User: The target is a SnoaL-like domain-containing protein from Actinomycetes.

Target sequence: MSSTPDQATIELSENWVKALANIDLFLEICVEDCPVWHSADDKWVSVSEAVAAVYERAGDGPVPDFRPEGITFTEKGFFNEASVELEMGGEQVKLHLVQIVEARDGKAVSVREYIGPEMGIQP

Starting minibinder: SPREYHITVIVKDKDGNVVTVTAVLVEGKKGHKFEKIGKYTVIVRIDPQDDKVLRIIVIRKKDNKAHVFIFEDVLKEDIITVTVIVSDDN

This is the structural model for those sequences.
Amino acid sequence: MSSTPDQATIELSENWVKALANIDLFLEICVEDCPVWHSADDKWVSVSEAVAAVYERAGDGPVPDFRPEGITFTEKGFFNEASVELEMGGEQVKLHLVQIVEARDGKAVSVREYIGPEMGIQP
Amino acid sequence: SPREYHITVIVKDKDGNVVTVTAVLVEGKKGHKFEKIGKYTVIVRIDPQDDKVLRIIVIRKKDNKAHVFIFEDVLKEDIITVTVIVSDDN
Repeated sequence: MSSTPDQATIELSENWVKALANIDLFLEICVEDCPVWHSADDKWVSVSEAVAAVYERAGDGPVPDFRPEGITFTEKGFFNEASVELEMGGEQVKLHLVQIVEARDGKAVSVREYIGPEMGIQP
Repeated sequence: SPREYHITVIVKDKDGNVVTVTAVLVEGKKGHKFEKIGKYTVIVRIDPQDDKVLRIIVIRKKDNKAHVFIFEDVLKEDIITVTVIVSDDN
């Protein structure tokens, strides 16, 4: 039997989707110092460090918009699938990501993010 | 003709120490100011969901504690000064 998420976890997932378009919201919907792991560098940082890094990488340019692709509820919280298109070296690159979110009392308490580019590999 | 906002953010702690961040933001454009200054990282932006709202994030470098400040009625002038107070909580 699939688990039925509680209402607080459902609300968190809805706010998670909103935060993809406004990354400041991650600072409100995650616990203070929420650990965030990124597959890209195999490092844990705090959520505030993760948000600051997005702004720093964007420089004077726009913060990337992450496109939500779907929420799957799990026993401990949810997976969020998303994508983003970035310009890298003058070329548009689409990145796909999965965020594995552990939820407690309506807040994210741990996040693991797997991210990978489209590689253009034909099947 | 899009309006430019020239924003001065004064960041105070409870000890009276002050740092200042200036930003130029453009009405209708998604942009931000990012600055590492003193013991803080400061981000200044117009809310992406409400172009009448100014958002300021102050992150203390020591422990990465973040404070978010929202000003709803300040983007009426070309030159704007706001003050935010950062508490040293636990």

Reply: The structures, and every verdict on whether binding rises, falls or holds, are computed rather than measured.

User: Should the binder mutant I43M be considered a downgrade from the starting design?

Reply: Yes, a large predicted downgrade. I43 rests against target Y55, whereas the mutant cannot be placed reliably on the target. A more flexible side chain may fit poorly in this background, but that is a guess. The starting design remains the parent.

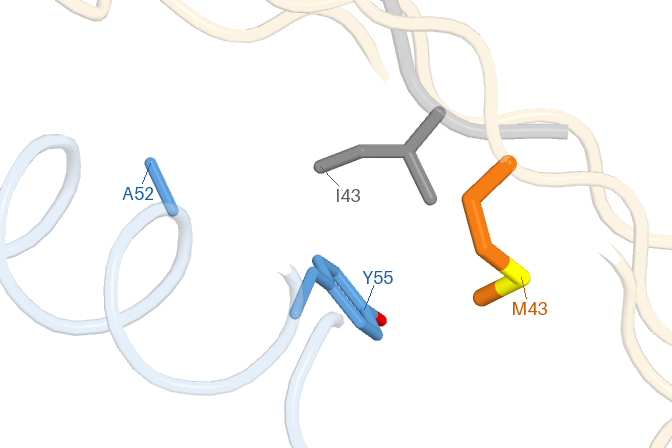
I43M beside target A52 and Y55, with the old side chain gray, the new one orange and target residues blue. Dashes in these pictures mark polar contacts in a single prediction; the text goes by what most predictions agree on, which may be fewer bonds.

User: How does H32E+A66L compare with the parent?

Reply: It probably underperforms. H32 lay against target Y55 and hydrogen-bonded to the backbone of Y55 and G59, while A66 touched target L27. The mutant docks differently, with E32 grazing target M1 and T72, and L66 meeting target V98, Y114 and G116. Neither swap can be blamed alone.

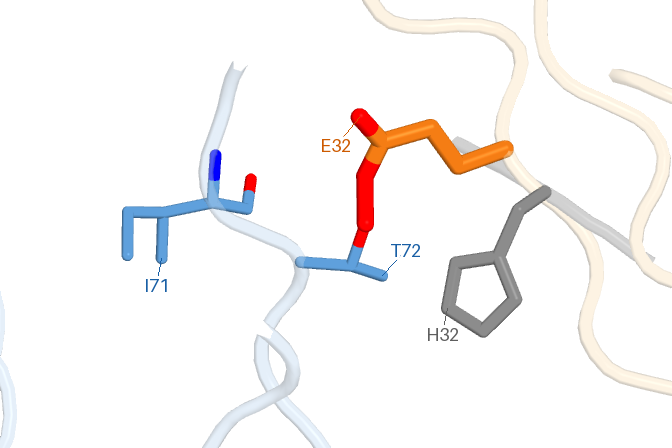
H32E near target I71 and T72, with the old binder overlaid on the new pose.

User: Would T41I help or hurt the interaction?

Reply: Help, according to the prediction. On strand 4, T41 had no lasting contact, while I41 just brushes target A52. Replacing a hydroxyl with hydrocarbon may suit that alanine's methyl group. This mutant becomes the parent.

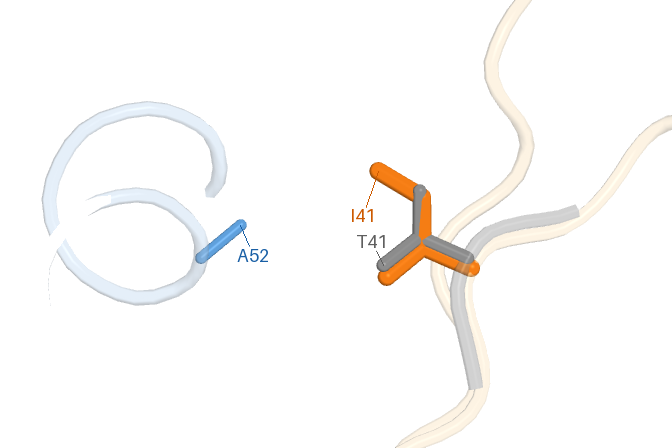
T41I beside target A52.

User: Is I41F a stronger binder than the parent?

Reply: No, it is predicted to be weaker. F41 presses more fully on target A52, and binder I59 and N64 gain packing. However, binder F34 leaves A52, while H32 loses its hydrogen bond and R45 its packing with target Y55. The ring may crowd its neighbours.

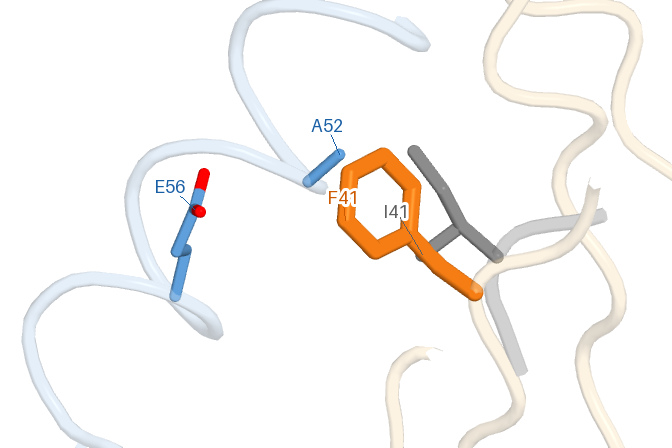
I41F with target A52 and E56.

User: I'm considering ordering K30R+R55F. Does it bind better or worse?

Reply: Worse; predicted binding drops sharply. K30 only skimmed target G61 and P62, but binder R55, on strand 5, formed salt bridges with target D24 and E28. No dependable pose emerges. Losing that charge is a plausible cause, though the swaps are not separated.

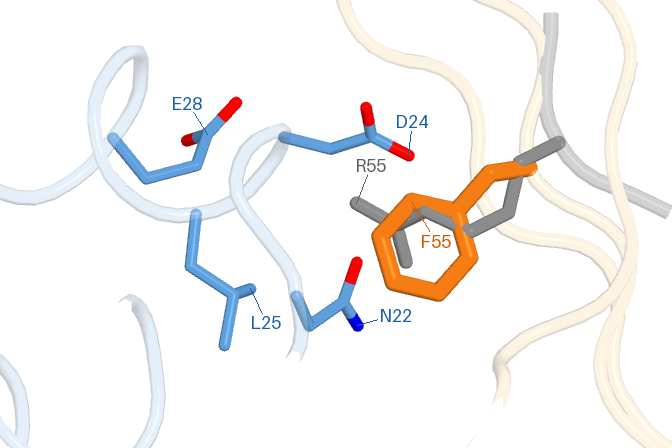
R55F with target N22, D24, L25 and E28.

User: Is K14D+I43M a downgrade?

Reply: No, a large predicted upgrade, and the new parent. Loop position 14 has no steady target contact before or after. M43 keeps isoleucine's contact with target Y55 and also reaches A52. Binder K30 now settles against target P62, and binder H32 and R45 against target V63. Since I43M alone fared badly in the starting design, any benefit from methionine seems to depend on I41, D14 or both.

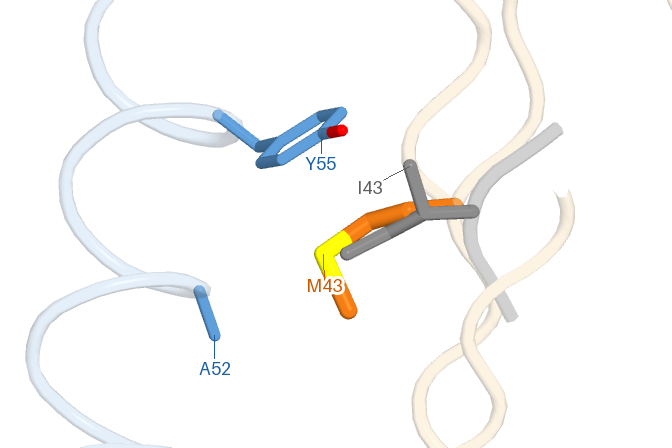
I43M with target A52 and Y55.

User: How does K30P+N64G measure up?

Reply: It probably falls far short of the parent. P30 still touches target P62 but gives up lysine's salt bridge to target D65. On strand 6, G64 keeps the backbone hydrogen bond to target S48 but has no side chain to engage target E49. Binder R55 gains a bridge to target E28, while other contacts disappear.

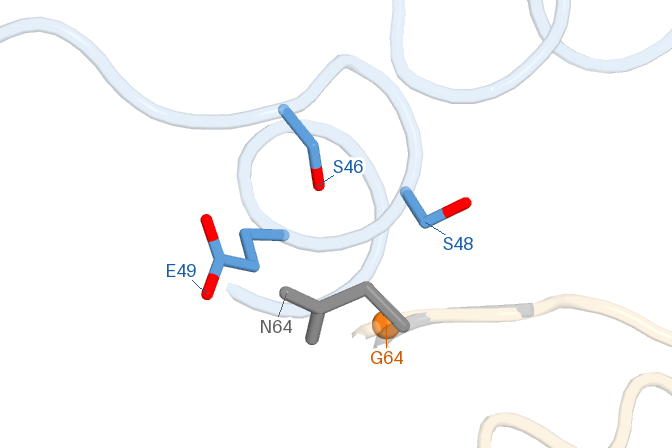
N64G with target S46, S48 and E49.

User: Would P48K help or hurt?

Reply: It is expected to hurt badly. The loop proline sat against target N22. Lysine instead bonds to the backbone of target A21 and pairs with target D65, but the binder loses packing on target V63 and D24. Proline's rigidity may matter more than the added polar contacts.

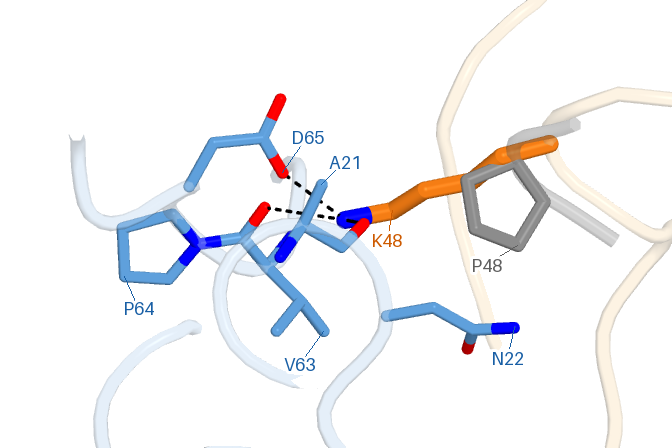
P48K with target A21, N22, V63, P64 and D65.

User: Does K39G+D89N bind more strongly than the parent?

Reply: Yes, it is computed to be stronger, and both swaps carry forward. Neither loop position holds a target contact before or after, so the contacts don't explain the gain.

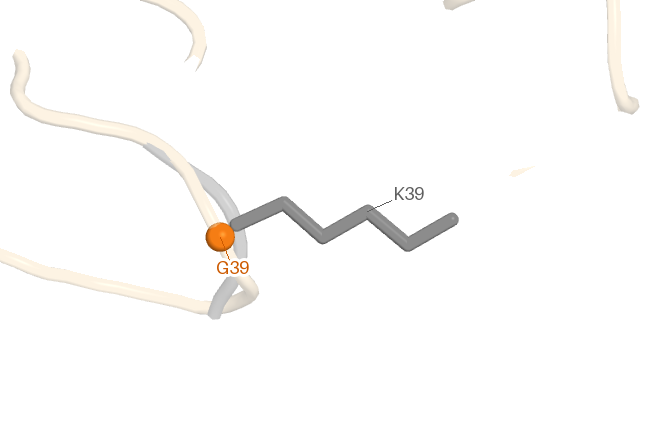
K39G, with no target residue near enough to draw.

User: Before I order G39D+M43I, is it better or worse?

Reply: Much worse in predicted binding. Position 39 still makes no steady contact. I43 retains target Y55 but misses A52, and binder H32 and R45 lose target V63. That suggests methionine's reach matters here, although replacing the loop glycine could also contribute.

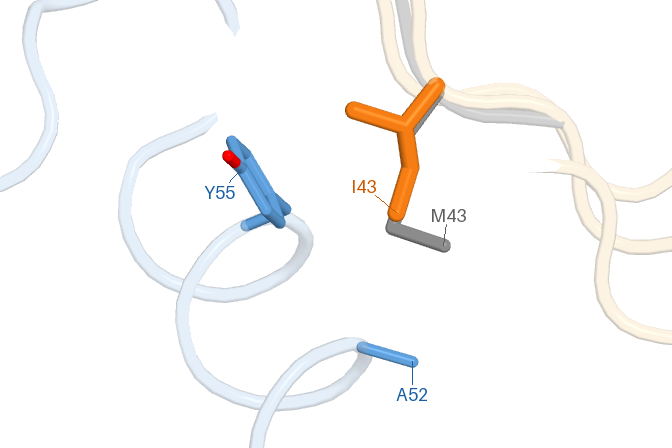
M43I with target A52 and Y55.

User: Should I count I59T as a downgrade?

Reply: Yes, a severe one in the prediction. I59, on strand 5, leaned on target S48, and the mutant has no trustworthy placement. Smaller, more polar threonine may supply too little packing surface.

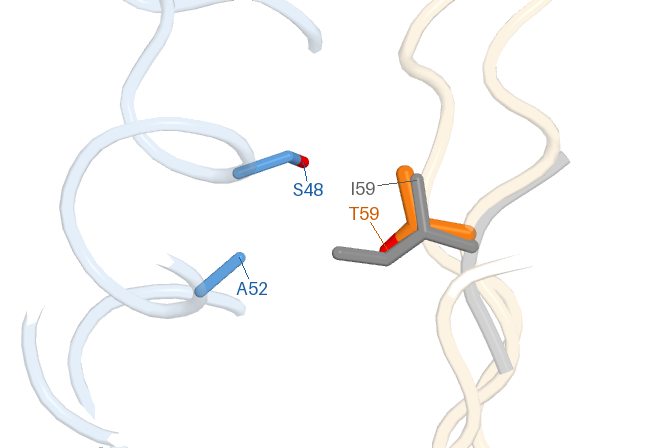
I59T with target S48 and A52.

User: How does R55N affect the binder?

Reply: It probably underperforms by a wide margin. R55 lay along target D24 and formed a salt bridge with it; with asparagine, the docking is uncertain. A short, neutral side chain presumably cannot serve this acidic patch.

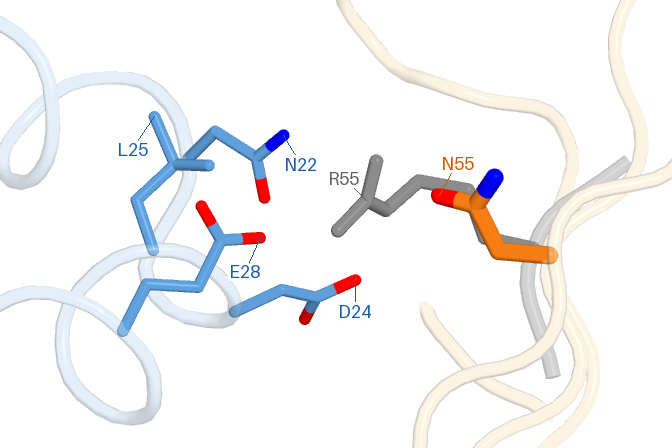
R55N overlaid on the parent's pose, with target N22, D24, L25 and E28.

User: Does H32V+R55K help or hurt?

Reply: It hurts greatly, as modelled. K55 preserves the salt bridge to target D24. V32 still touches target Y55 and V63 and bonds to G61 through its backbone, but loses histidine's hydrogen bonds to the target backbone at Y55 and G59. Binder R45 also loses its bonds to target N22 and Y55, though binder Q49 picks up N22. Either swap could be responsible.

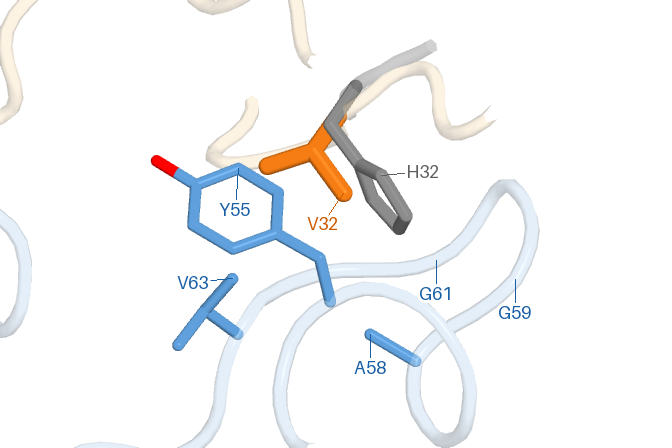
H32V with target Y55, A58, G59, G61 and V63.

User: Is D14K+M43I stronger than the parent?

Reply: No, it is predicted to be far weaker. Position 14 again has no steady partner, while I43 loses target A52. Binder H32 and R45 come off target V63, and R45 loses its bond to target N22. This supports the earlier gain from the pair without separating its members.

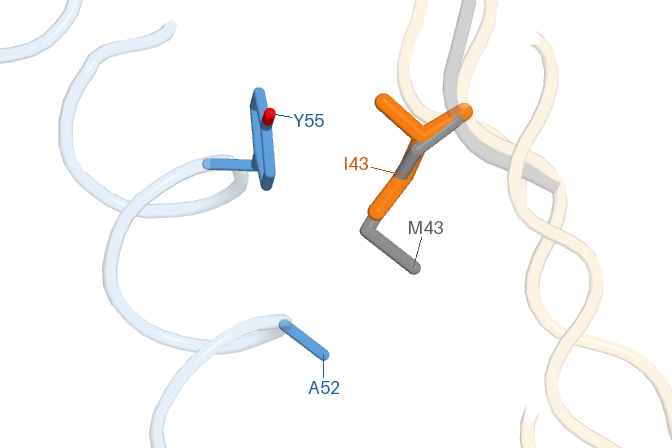
M43I beside target A52 and Y55.

User: If I order K30V+N90H, should I expect better or worse binding?

Reply: Expect much worse. K30 only grazed target G61 and P62, V30 sits against P62, and the binder's last residue has no steady contact either way. These contacts leave the drop unexplained.

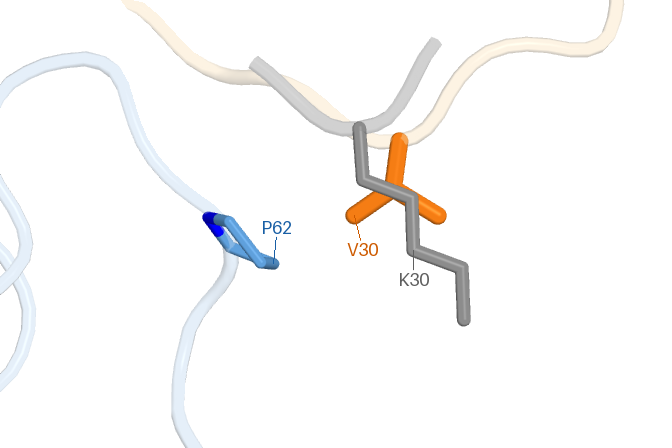
K30V beside target P62.

User: Would F34M+M43F be a step down?

Reply: Yes, a big predicted step down. F34, on strand 3, covered target A52, Y55 and E56, but M34 keeps only E56. F43 touches target Y55 without A52. Despite new contacts elsewhere, packing on target A58 and V63 is lost too. The ring and the flexible chain apparently cannot trade places.

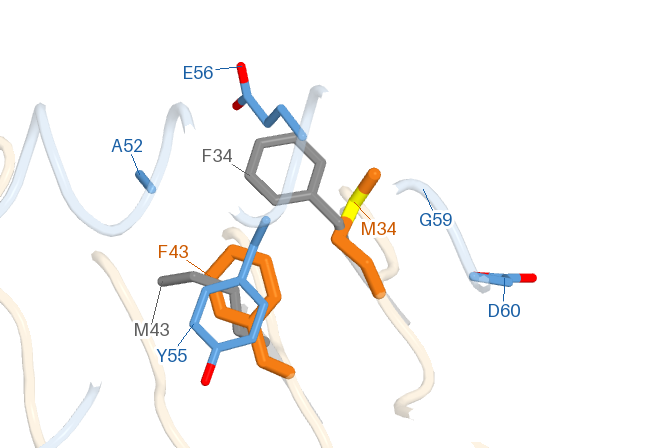
F34M+M43F with target A52, Y55, E56, G59 and D60.

User: How would you rate F34Y+D47E against the parent?

Reply: It probably does far worse. In the loop, E47 hydrogen-bonds to target N22, which D47 hardly reached. But Y34 loses target A52 while keeping Y55 and E56, and binder R45 loses target V63. The added hydroxyl may shift the ring, though its effect isn't isolated.

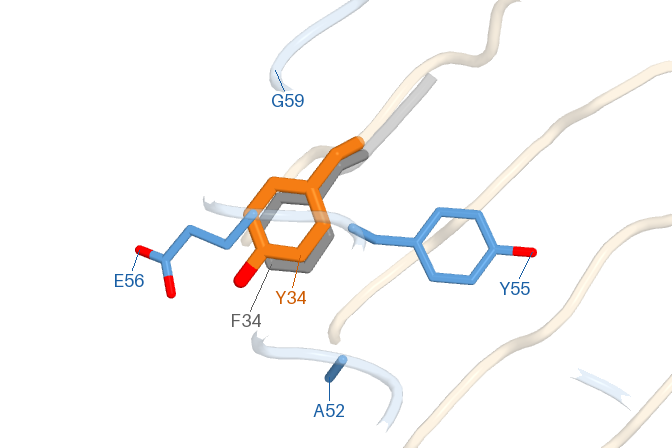
F34Y with target A52, Y55, E56 and G59.

User: Will K36V+I41H help or hurt?

Reply: Hurt, and heavily, by the prediction. V36, on strand 3, cannot keep lysine's salt bridge to target E56. H41 contacts target A52 as isoleucine did, but binder M43 loses A52 and R45 loses target V63. Both the missing charge and a polar ring in a nonpolar cluster could contribute.

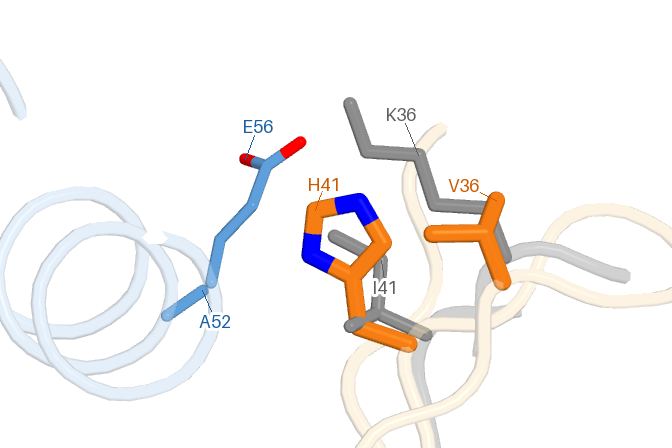
K36V+I41H with target A52 and E56.

User: Which design comes out best overall?

Reply: The one carrying K14D+K39G+T41I+I43M+D89N. It is predicted to bind far better than the start, with a confidently modelled interface.

Its sequence: SPREYHITVIVKDDDGNVVTVTAVLVEGKKGHKFEKIGGYIVMVRIDPQDDKVLRIIVIRKKDNKAHVFIFEDVLKEDIITVTVIVSDNN

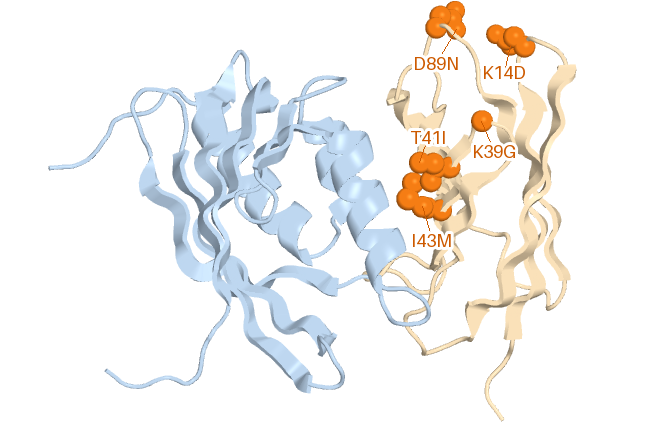
The final complex, with the target pale blue, the binder pale orange and side chains that differ from the start as orange spheres.

User: What does this target want from a binder?

Reply: The predictions favor nonpolar cover over target A52 and Y55, supplied by binder F34, I41 and M43. Methionine is favored only alongside D14 and I41, and isoleucine beats both threonine and phenylalanine at 41. Binder I57 and A66 cover target L27, I59 meets target S48, and P48 meets target N22.

Around that core, they favor positive charges facing acids: binder R45 and R55 at target D24, and binder K36 at target E56. Hydrogen bonds run from binder H32 to the target backbone at Y55, G59 and G61, and from binder N64 to target S48 and E49. They also favor keeping binder K30 and the G39 and N89 pair, for unclear reasons.

They disfavor a neutral residue at binder position 55, threonine at 59, lysine at 48 and rings at 41. Changes at binder 32, 34, 36 and 64 look risky too, although each appears only in a double mutant.